The site on this Immunity protein 35 domain-containing protein from Flavobacteriales poses a mixed chemical problem. Its strands expose hydrophobic side chains and glycines, while the neighboring helix and loops carry acidic and basic groups. A binder has to cover the first surface without leaving the charges of the second buried and unpaired.

Target sequence: MNLTEKEAIELGLKIMKDISFLFDESDNIIAVYTDKSETKVISNNSWLVGFPYGKEDYGRNVGANLIIDDELKKGIDISFRNGSITLGYDEEKDKYFVAKKFP

Starting nanobody: EVQLVESGGGLVQAGGSLRLSCAASGFTVRVKNIYWYRQAPGKQRVVVASITRVGRIHYSNSVKGRFTISRDNAKNTVYLQMNSLKPEDTAVYYCARLDLWLGLPDFHWGQGTQVTVSS

The predicted pose of the binder on its target:
Amino acid sequence: MNLTEKEAIELGLKIMKDISFLFDESDNIIAVYTDKSETKVISNNSWLVGFPYGKEDYGRNVGANLIIDDELKKGIDISFRNGSITLGYDEEKDKYFVAKKFP
Amino acid sequence: EVQLVESGGGLVQAGGSLRLSCAASGFTVRVKNIYWYRQAPGKQRVVVASITRVGRIHYSNSVKGRFTISRDNAKNTVYLQMNSLKPEDTAVYYCARLDLWLGLPDFHWGQGTQVTVSS
């Protein structure tokens, strides 16, 4: 693990702020270390950071999963129930932005 | 019912060793990603080690080279061998199973076992 869990959560909070992604700040934010062999969508071992943004029927939380590449120390992608965002990073401004959105 | 029960904690002098056990019931440890966390007094709970269902292992930098995670599938148990213990390793140690609830990460936690390392 190159980033600590705390660093991954802090970067995740910065990313969500930079792109104005709304989530429930009163809930726990969970970062989990994920081996690259667990999925074909990540190139390196990564932190998966979950951001809840509401309850659905039956009291279940819904939210977005942010992928932070642990080798690059950069946010890569956000996935959620009905879509995804590919992240870009502006090095001069130190700001993330929405590079691609699906749908 | 899913349960994780940690054992093997105790009081040990610096430089000593302990082996923690995480006995699982209600599921098979081989098919889940299992994590060891610790929580020092007044601190947030932090990850120290993980083992994936396919046997890939990761350590935090604070424990790498001193701690070893392993799995015994026949006993449905995950272990944490802790060597060269330091006072800063003093914490409650938890094992946890990763769940993905509605795609979000979530954990099922054990009750914890206290490790105290005296100087």

Numbering runs sequentially along each chain and follows no antibody scheme. At the start, the binder's CDR3 lies across the target's strands, while CDR1 and CDR2 meet the region around target D35 and E38. All structures and binding changes here are computed predictions, with nothing measured at the bench. Each round is compared with the baseline, the best design up to that point.

In round 1, T52->A and L104->F together are predicted to benefit binding. In CDR2, the smaller residue 52 trades contact with target E38 for D35, and binder R56 gains a salt bridge to that aspartate. In CDR3, the phenylalanine ring gives up target A64 but extends to I30, F51 and N61. Either mutation could be responsible, and both enter the baseline.

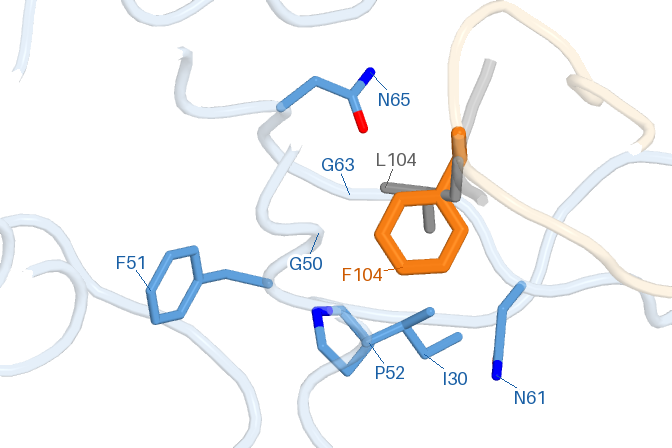
L104->F, with the old side chain gray, the new one orange, and target I30, G50, F51, P52, N61, G63 and N65 blue. Throughout, dashed lines are the polar contacts of just the one model drawn; the discussion ignores those that don't recur across predictions.

With G103->A installed in round 2, the nanobody is expected to be a far inferior binder. This CDR3 glycine hydrogen-bonds through its backbone to target N65, whereas the alanine variant cannot be placed reliably on the target. Glycine may allow a loop shape that other residues resist, and the baseline keeps it.

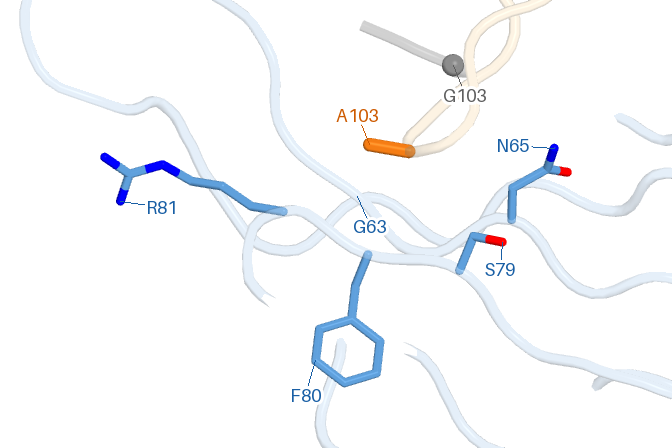
G103->A beside target G63, N65, S79, F80 and R81.

The R30->S mutant of round 3 is predicted to bind more tightly than the baseline. Neither arginine nor serine at this CDR1 position holds a lasting contact with the target, so the contacts do not explain the gain. S30 is carried forward.

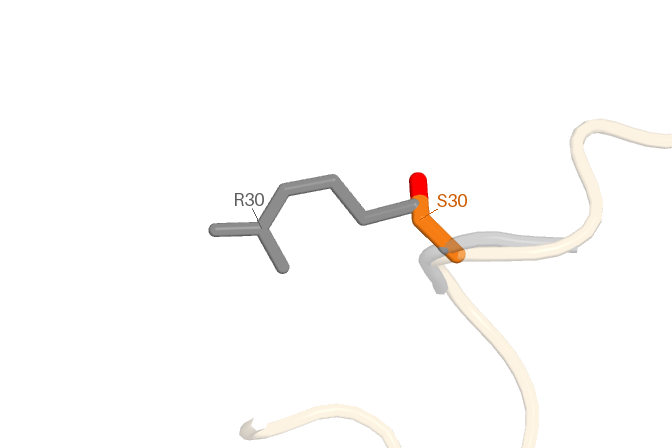
R30->S, with no target residue near enough to draw.

Round 4, W101->D, gives a large loss in predicted affinity. The CDR3 tryptophan rests against target D57, Y58 and R60, while aspartate only grazes R60. Losing the broad indole surface probably costs more than an acid near that arginine can repay, and target D57 may repel the new charge. W101 stays.

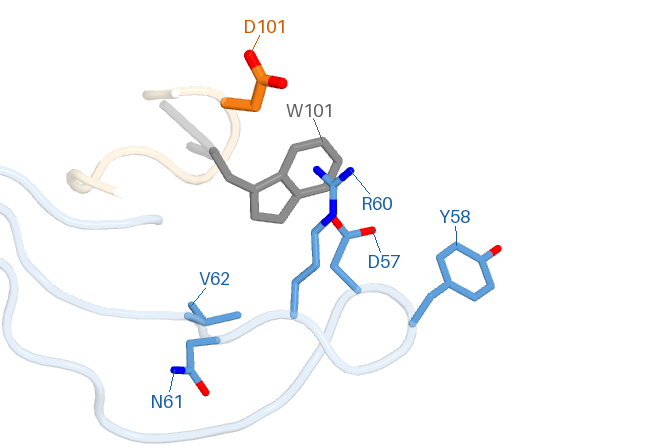
W101->D among target D57, Y58, R60, N61 and V62.

In round 5, the computed effect of G103->H on binding is detrimental. Histidine preserves the backbone hydrogen bond to target N65, so that bond alone does not account for the preference for glycine. The penalty is milder than with alanine, which argues against a simple size rule. The baseline is unchanged.

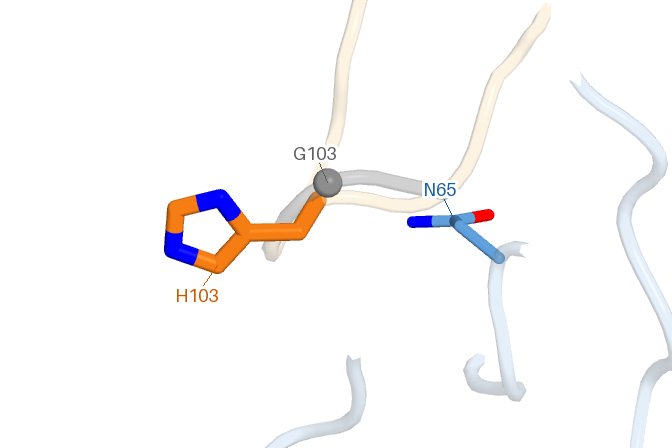
G103->H next to target N65.

Round 6 pairs W101->D with D106->R in CDR3, a combination predicted to harm binding. Residue 101 again loses its hold on target D57, Y58 and R60, and residue 106 exchanges a glancing contact with target R60 for one with I30. The drop is smaller than for W101->D alone, so the arginine may compensate in part, though its contacts hardly show how. Neither mutation is kept.

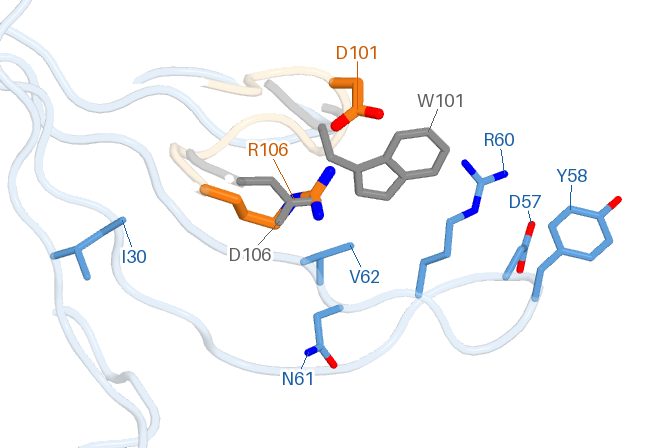
W101->D and D106->R with target I30, D57, Y58 and R60.

With F107->L in round 7, the nanobody is modelled as a superior binder. The baseline's phenylalanine touches only target V32, whereas leucine at this CDR3 position reaches both I30 and V32, perhaps because a branched aliphatic chain nests better between them. Elsewhere, binder W101 gains a hydrogen bond to target D57, and framework V47 loses its backbone bond to target E5. L107 joins the baseline.

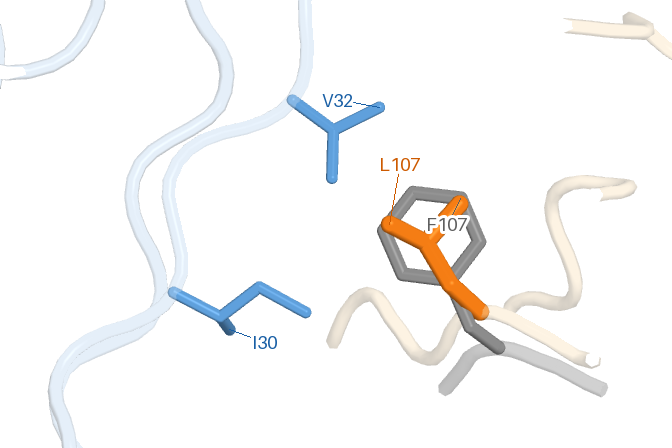
F107->L against target I30 and V32.

The A52->L mutant of round 8 is expected to bind much less tightly than the baseline. Leucine adds target T34 to alanine's contact with D35, but binder H58 loses its hydrogen bond to that aspartate, binder R56 no longer lies against target K36, and binder W101 loses its bond to target D57. The added bulk seems to displace CDR2, so A52 remains.

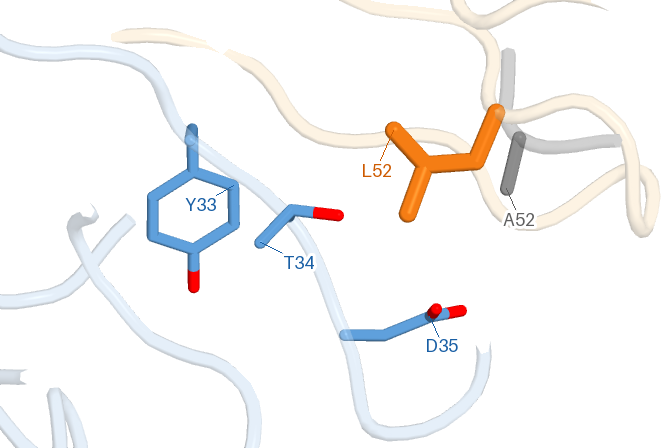
A52->L beside target Y33, T34 and D35.

Round 9, R53->K, leaves predicted affinity about level. Both side chains form a salt bridge from CDR2 to target E38, suggesting that the positive charge matters more than the group that carries it. The baseline retains arginine.

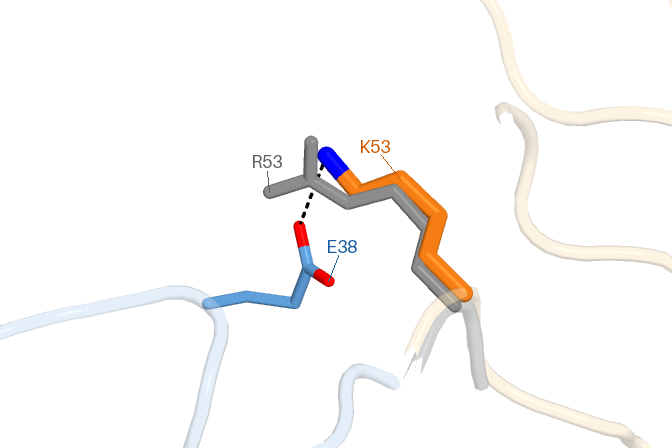
R53->K opposite target E38.

In round 10, the modelled effect of F104->W on binding is unfavorable. Tryptophan still covers target I30, G50, F51, P52 and G63, but gives up phenylalanine's contacts with N61, V62 and N65, including a backbone hydrogen bond to N65. Binder W101 and P105 also lose contact with target D57 and G50, respectively, as though the larger ring shifts the loop. F104 stays.

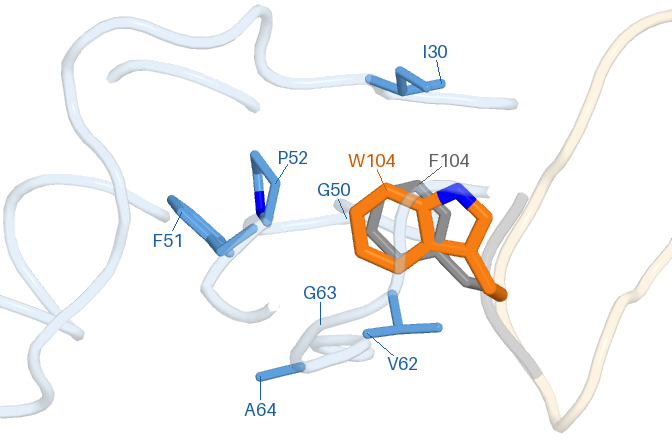
F104->W over target I30, G50, F51, P52, V62, G63 and A64.

Round 11 combines G103->I with F104->W, and the pair is predicted to be strongly detrimental to binding. Isoleucine keeps the backbone bond to target N65 and reaches S79 and F80, while tryptophan sheds the same contacts as before and target I30 as well. Since F104->W alone costs less, the isoleucine appears to add harm despite its new contacts. Both are set aside.

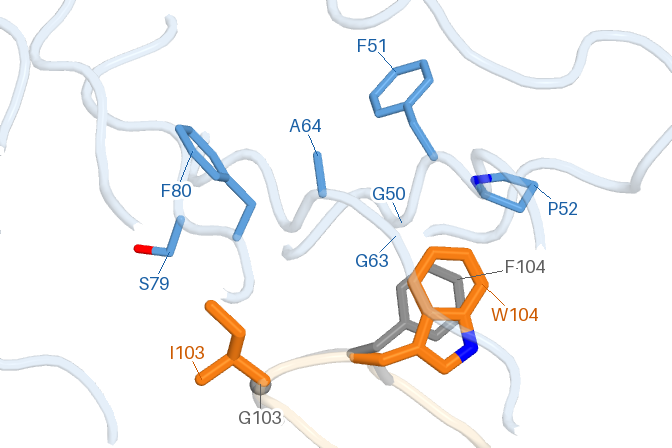
G103->I and F104->W with target G50, F51, P52, S79 and F80.

With A52->K in round 12, the nanobody is expected to be a much poorer binder. Alanine sits against target D35, which might seem a natural partner for lysine, yet the variant yields no dependable model of the complex. Taken with the leucine result, this suggests too little room for a long side chain, charged or not. Alanine is retained.

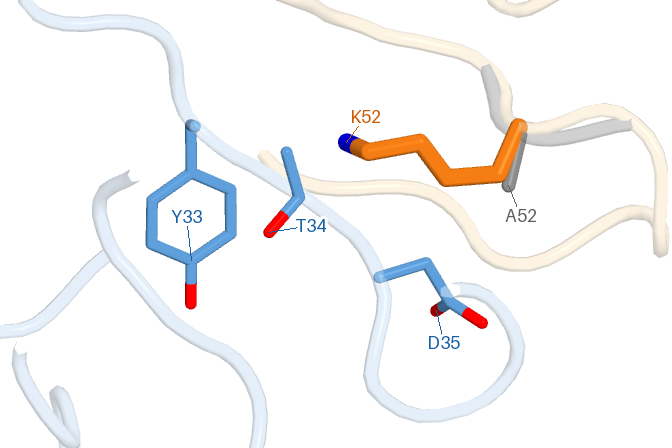
A52->K laid onto the baseline's pose, near target Y33, T34 and D35.

The round 13 mutant, carrying N33->H and Y35->I in CDR1, is predicted to bind far more weakly than the baseline. Before the change, binder N33 touches target E38, and binder Y35 lies on target V32 while hydrogen-bonding to the backbone of target Y33. Isoleucine's side chain cannot make that bond, but the variant's placement is uncertain and the blame cannot be divided. Neither mutation goes forward.

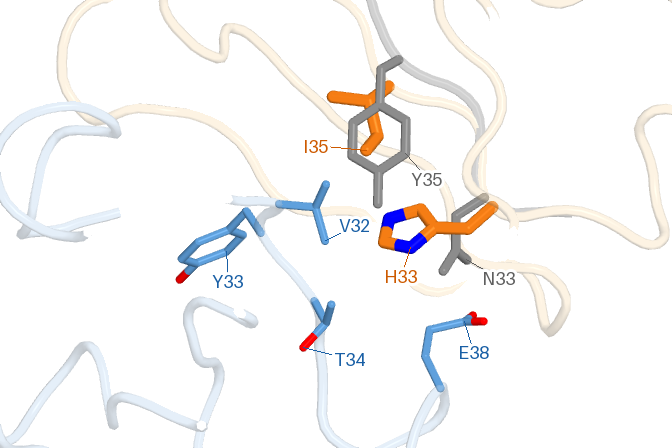
N33->H and Y35->I facing target V32, Y33, T34 and E38.

Round 14, N33->R, brings a loss in predicted affinity. Where asparagine simply touches target E38, arginine forms salt bridges with D35 and E38, hydrogen-bonds to S37 and leans on T34. However, binder Y35, A52 and V54 lose their packing against target V32, D35 and S37, respectively. The new polar contacts apparently fail to repay the disturbed fit, and N33 stays.

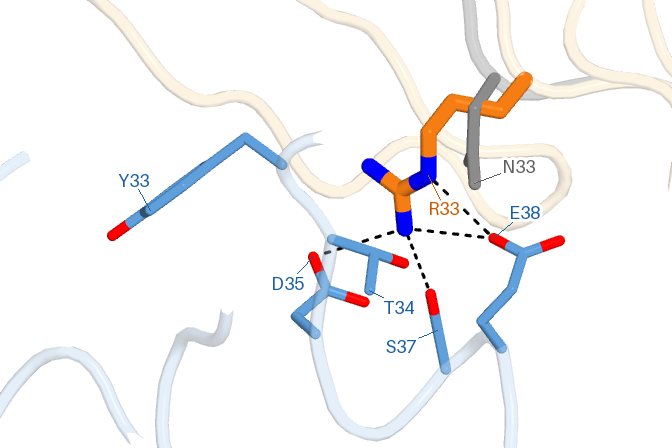
N33->R among target Y33, T34, D35, S37 and E38.

In round 15, the computed effect of Y35->W on binding is severely detrimental. Tyrosine combines ring contact on target V32 with a hydrogen bond to the target's backbone, and with tryptophan no convincing bound arrangement emerges. The position plausibly needs both tyrosine's dimensions and its hydroxyl, so the baseline stands.

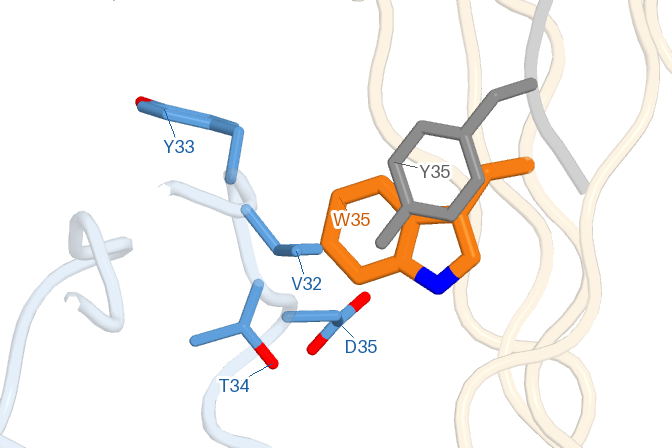
Y35->W beside target V32, Y33, T34 and D35.

In round 16, Y59->D is predicted to be roughly neutral for binding. This CDR2 residue hydrogen-bonds to target M1 backbone to backbone, which aspartate does too, probably explaining the tolerance. Binder W101 loses its hydrogen bond to target D57 at no evident cost. Y59 is kept.

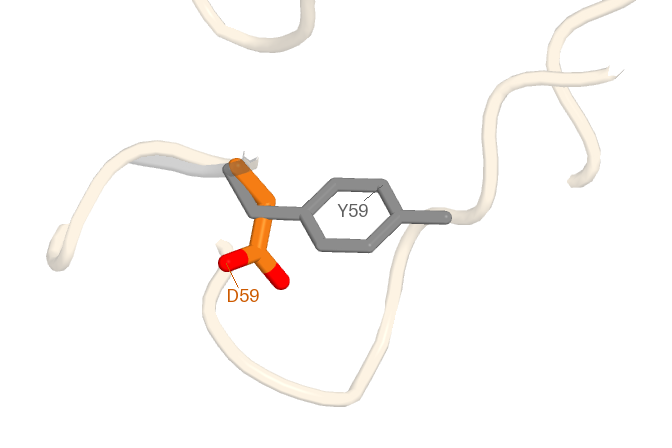
Y59->D, with no target residue close enough to appear.

With L98->Y and G103->F installed in CDR3 in round 17, the nanobody is modelled as a far inferior binder. Tyrosine keeps leucine's contact with target V32, while residue 103 loses its backbone bond to target N65 and meets F80 and R81 instead. The result fits the other glycine replacements, although the tyrosine may contribute. Both mutations are dropped.

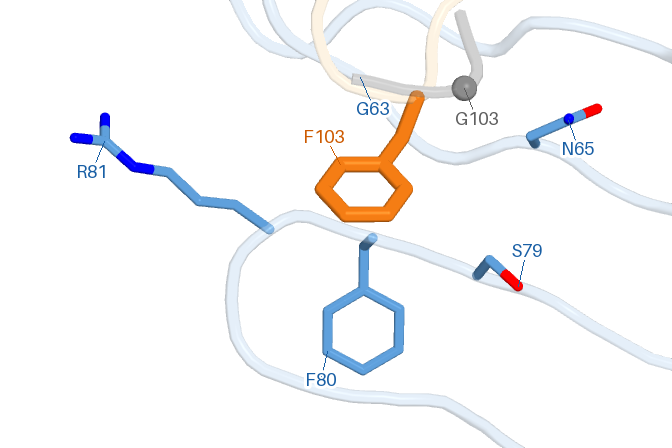
G103->F with target G63, N65, S79, F80 and R81.

Round 18, Y59->K with L98->W, gives a large fall in predicted affinity. In the baseline, binder Y59 bonds to the backbone of target M1 and binder L98 rests on target V32; the variant has no trustworthy placement to compare. Because position 59 tolerates aspartate, crowding by tryptophan is the likelier cause, but neither mutation is tested alone. Neither is adopted.

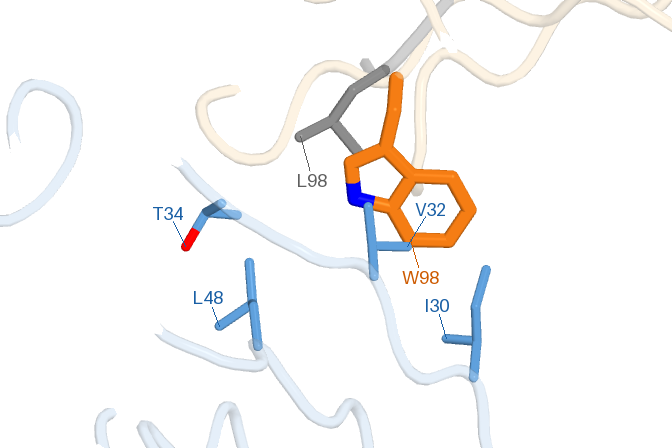
L98->W laid onto the baseline's pose, near target I30, V32, T34 and L48.

The best design of the series is the round 7 baseline, which carries R30->S, T52->A, L104->F and F107->L. It is predicted to bind far better than the start, and its interface is modelled with confidence.

Final sequence: EVQLVESGGGLVQAGGSLRLSCAASGFTVSVKNIYWYRQAPGKQRVVVASIARVGRIHYSNSVKGRFTISRDNAKNTVYLQMNSLKPEDTAVYYCARLDLWLGFPDLHWGQGTQVTVSS

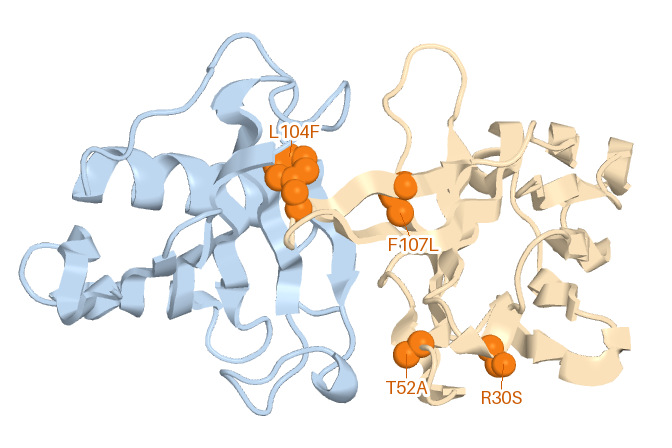
The whole final complex, with the target pale blue, the binder pale orange, and side chains that differ from the start as orange spheres.

The predictions favor a binder whose CDR3 covers the target's strands with closely fitted hydrophobic side chains. That means phenylalanine at 104 over the patch around target G50, P52 and G63, leucine at 107 on target I30 and V32, and L98 and P105 alongside. The same loop does best with glycine at 103, its backbone bonded to target N65, and tryptophan at 101 against target D57 and R60.

Toward the acidic edge, they favor tyrosine at binder position 35, asparagine at 33 and a small residue at 52, with binder R56 and H58 engaging target D35 and either arginine or lysine at 53 pairing with target E38. Serine is preferred to arginine at binder position 30 for no visible reason, and position 59 accepts aspartate. The changes to avoid are replacing G103, putting an acid in place of W101, and adding bulk at binder positions 33, 35, 52, 104 and possibly 98. On this target, a larger side chain that gains contacts of its own often costs its neighbors theirs, and predicted binding falls.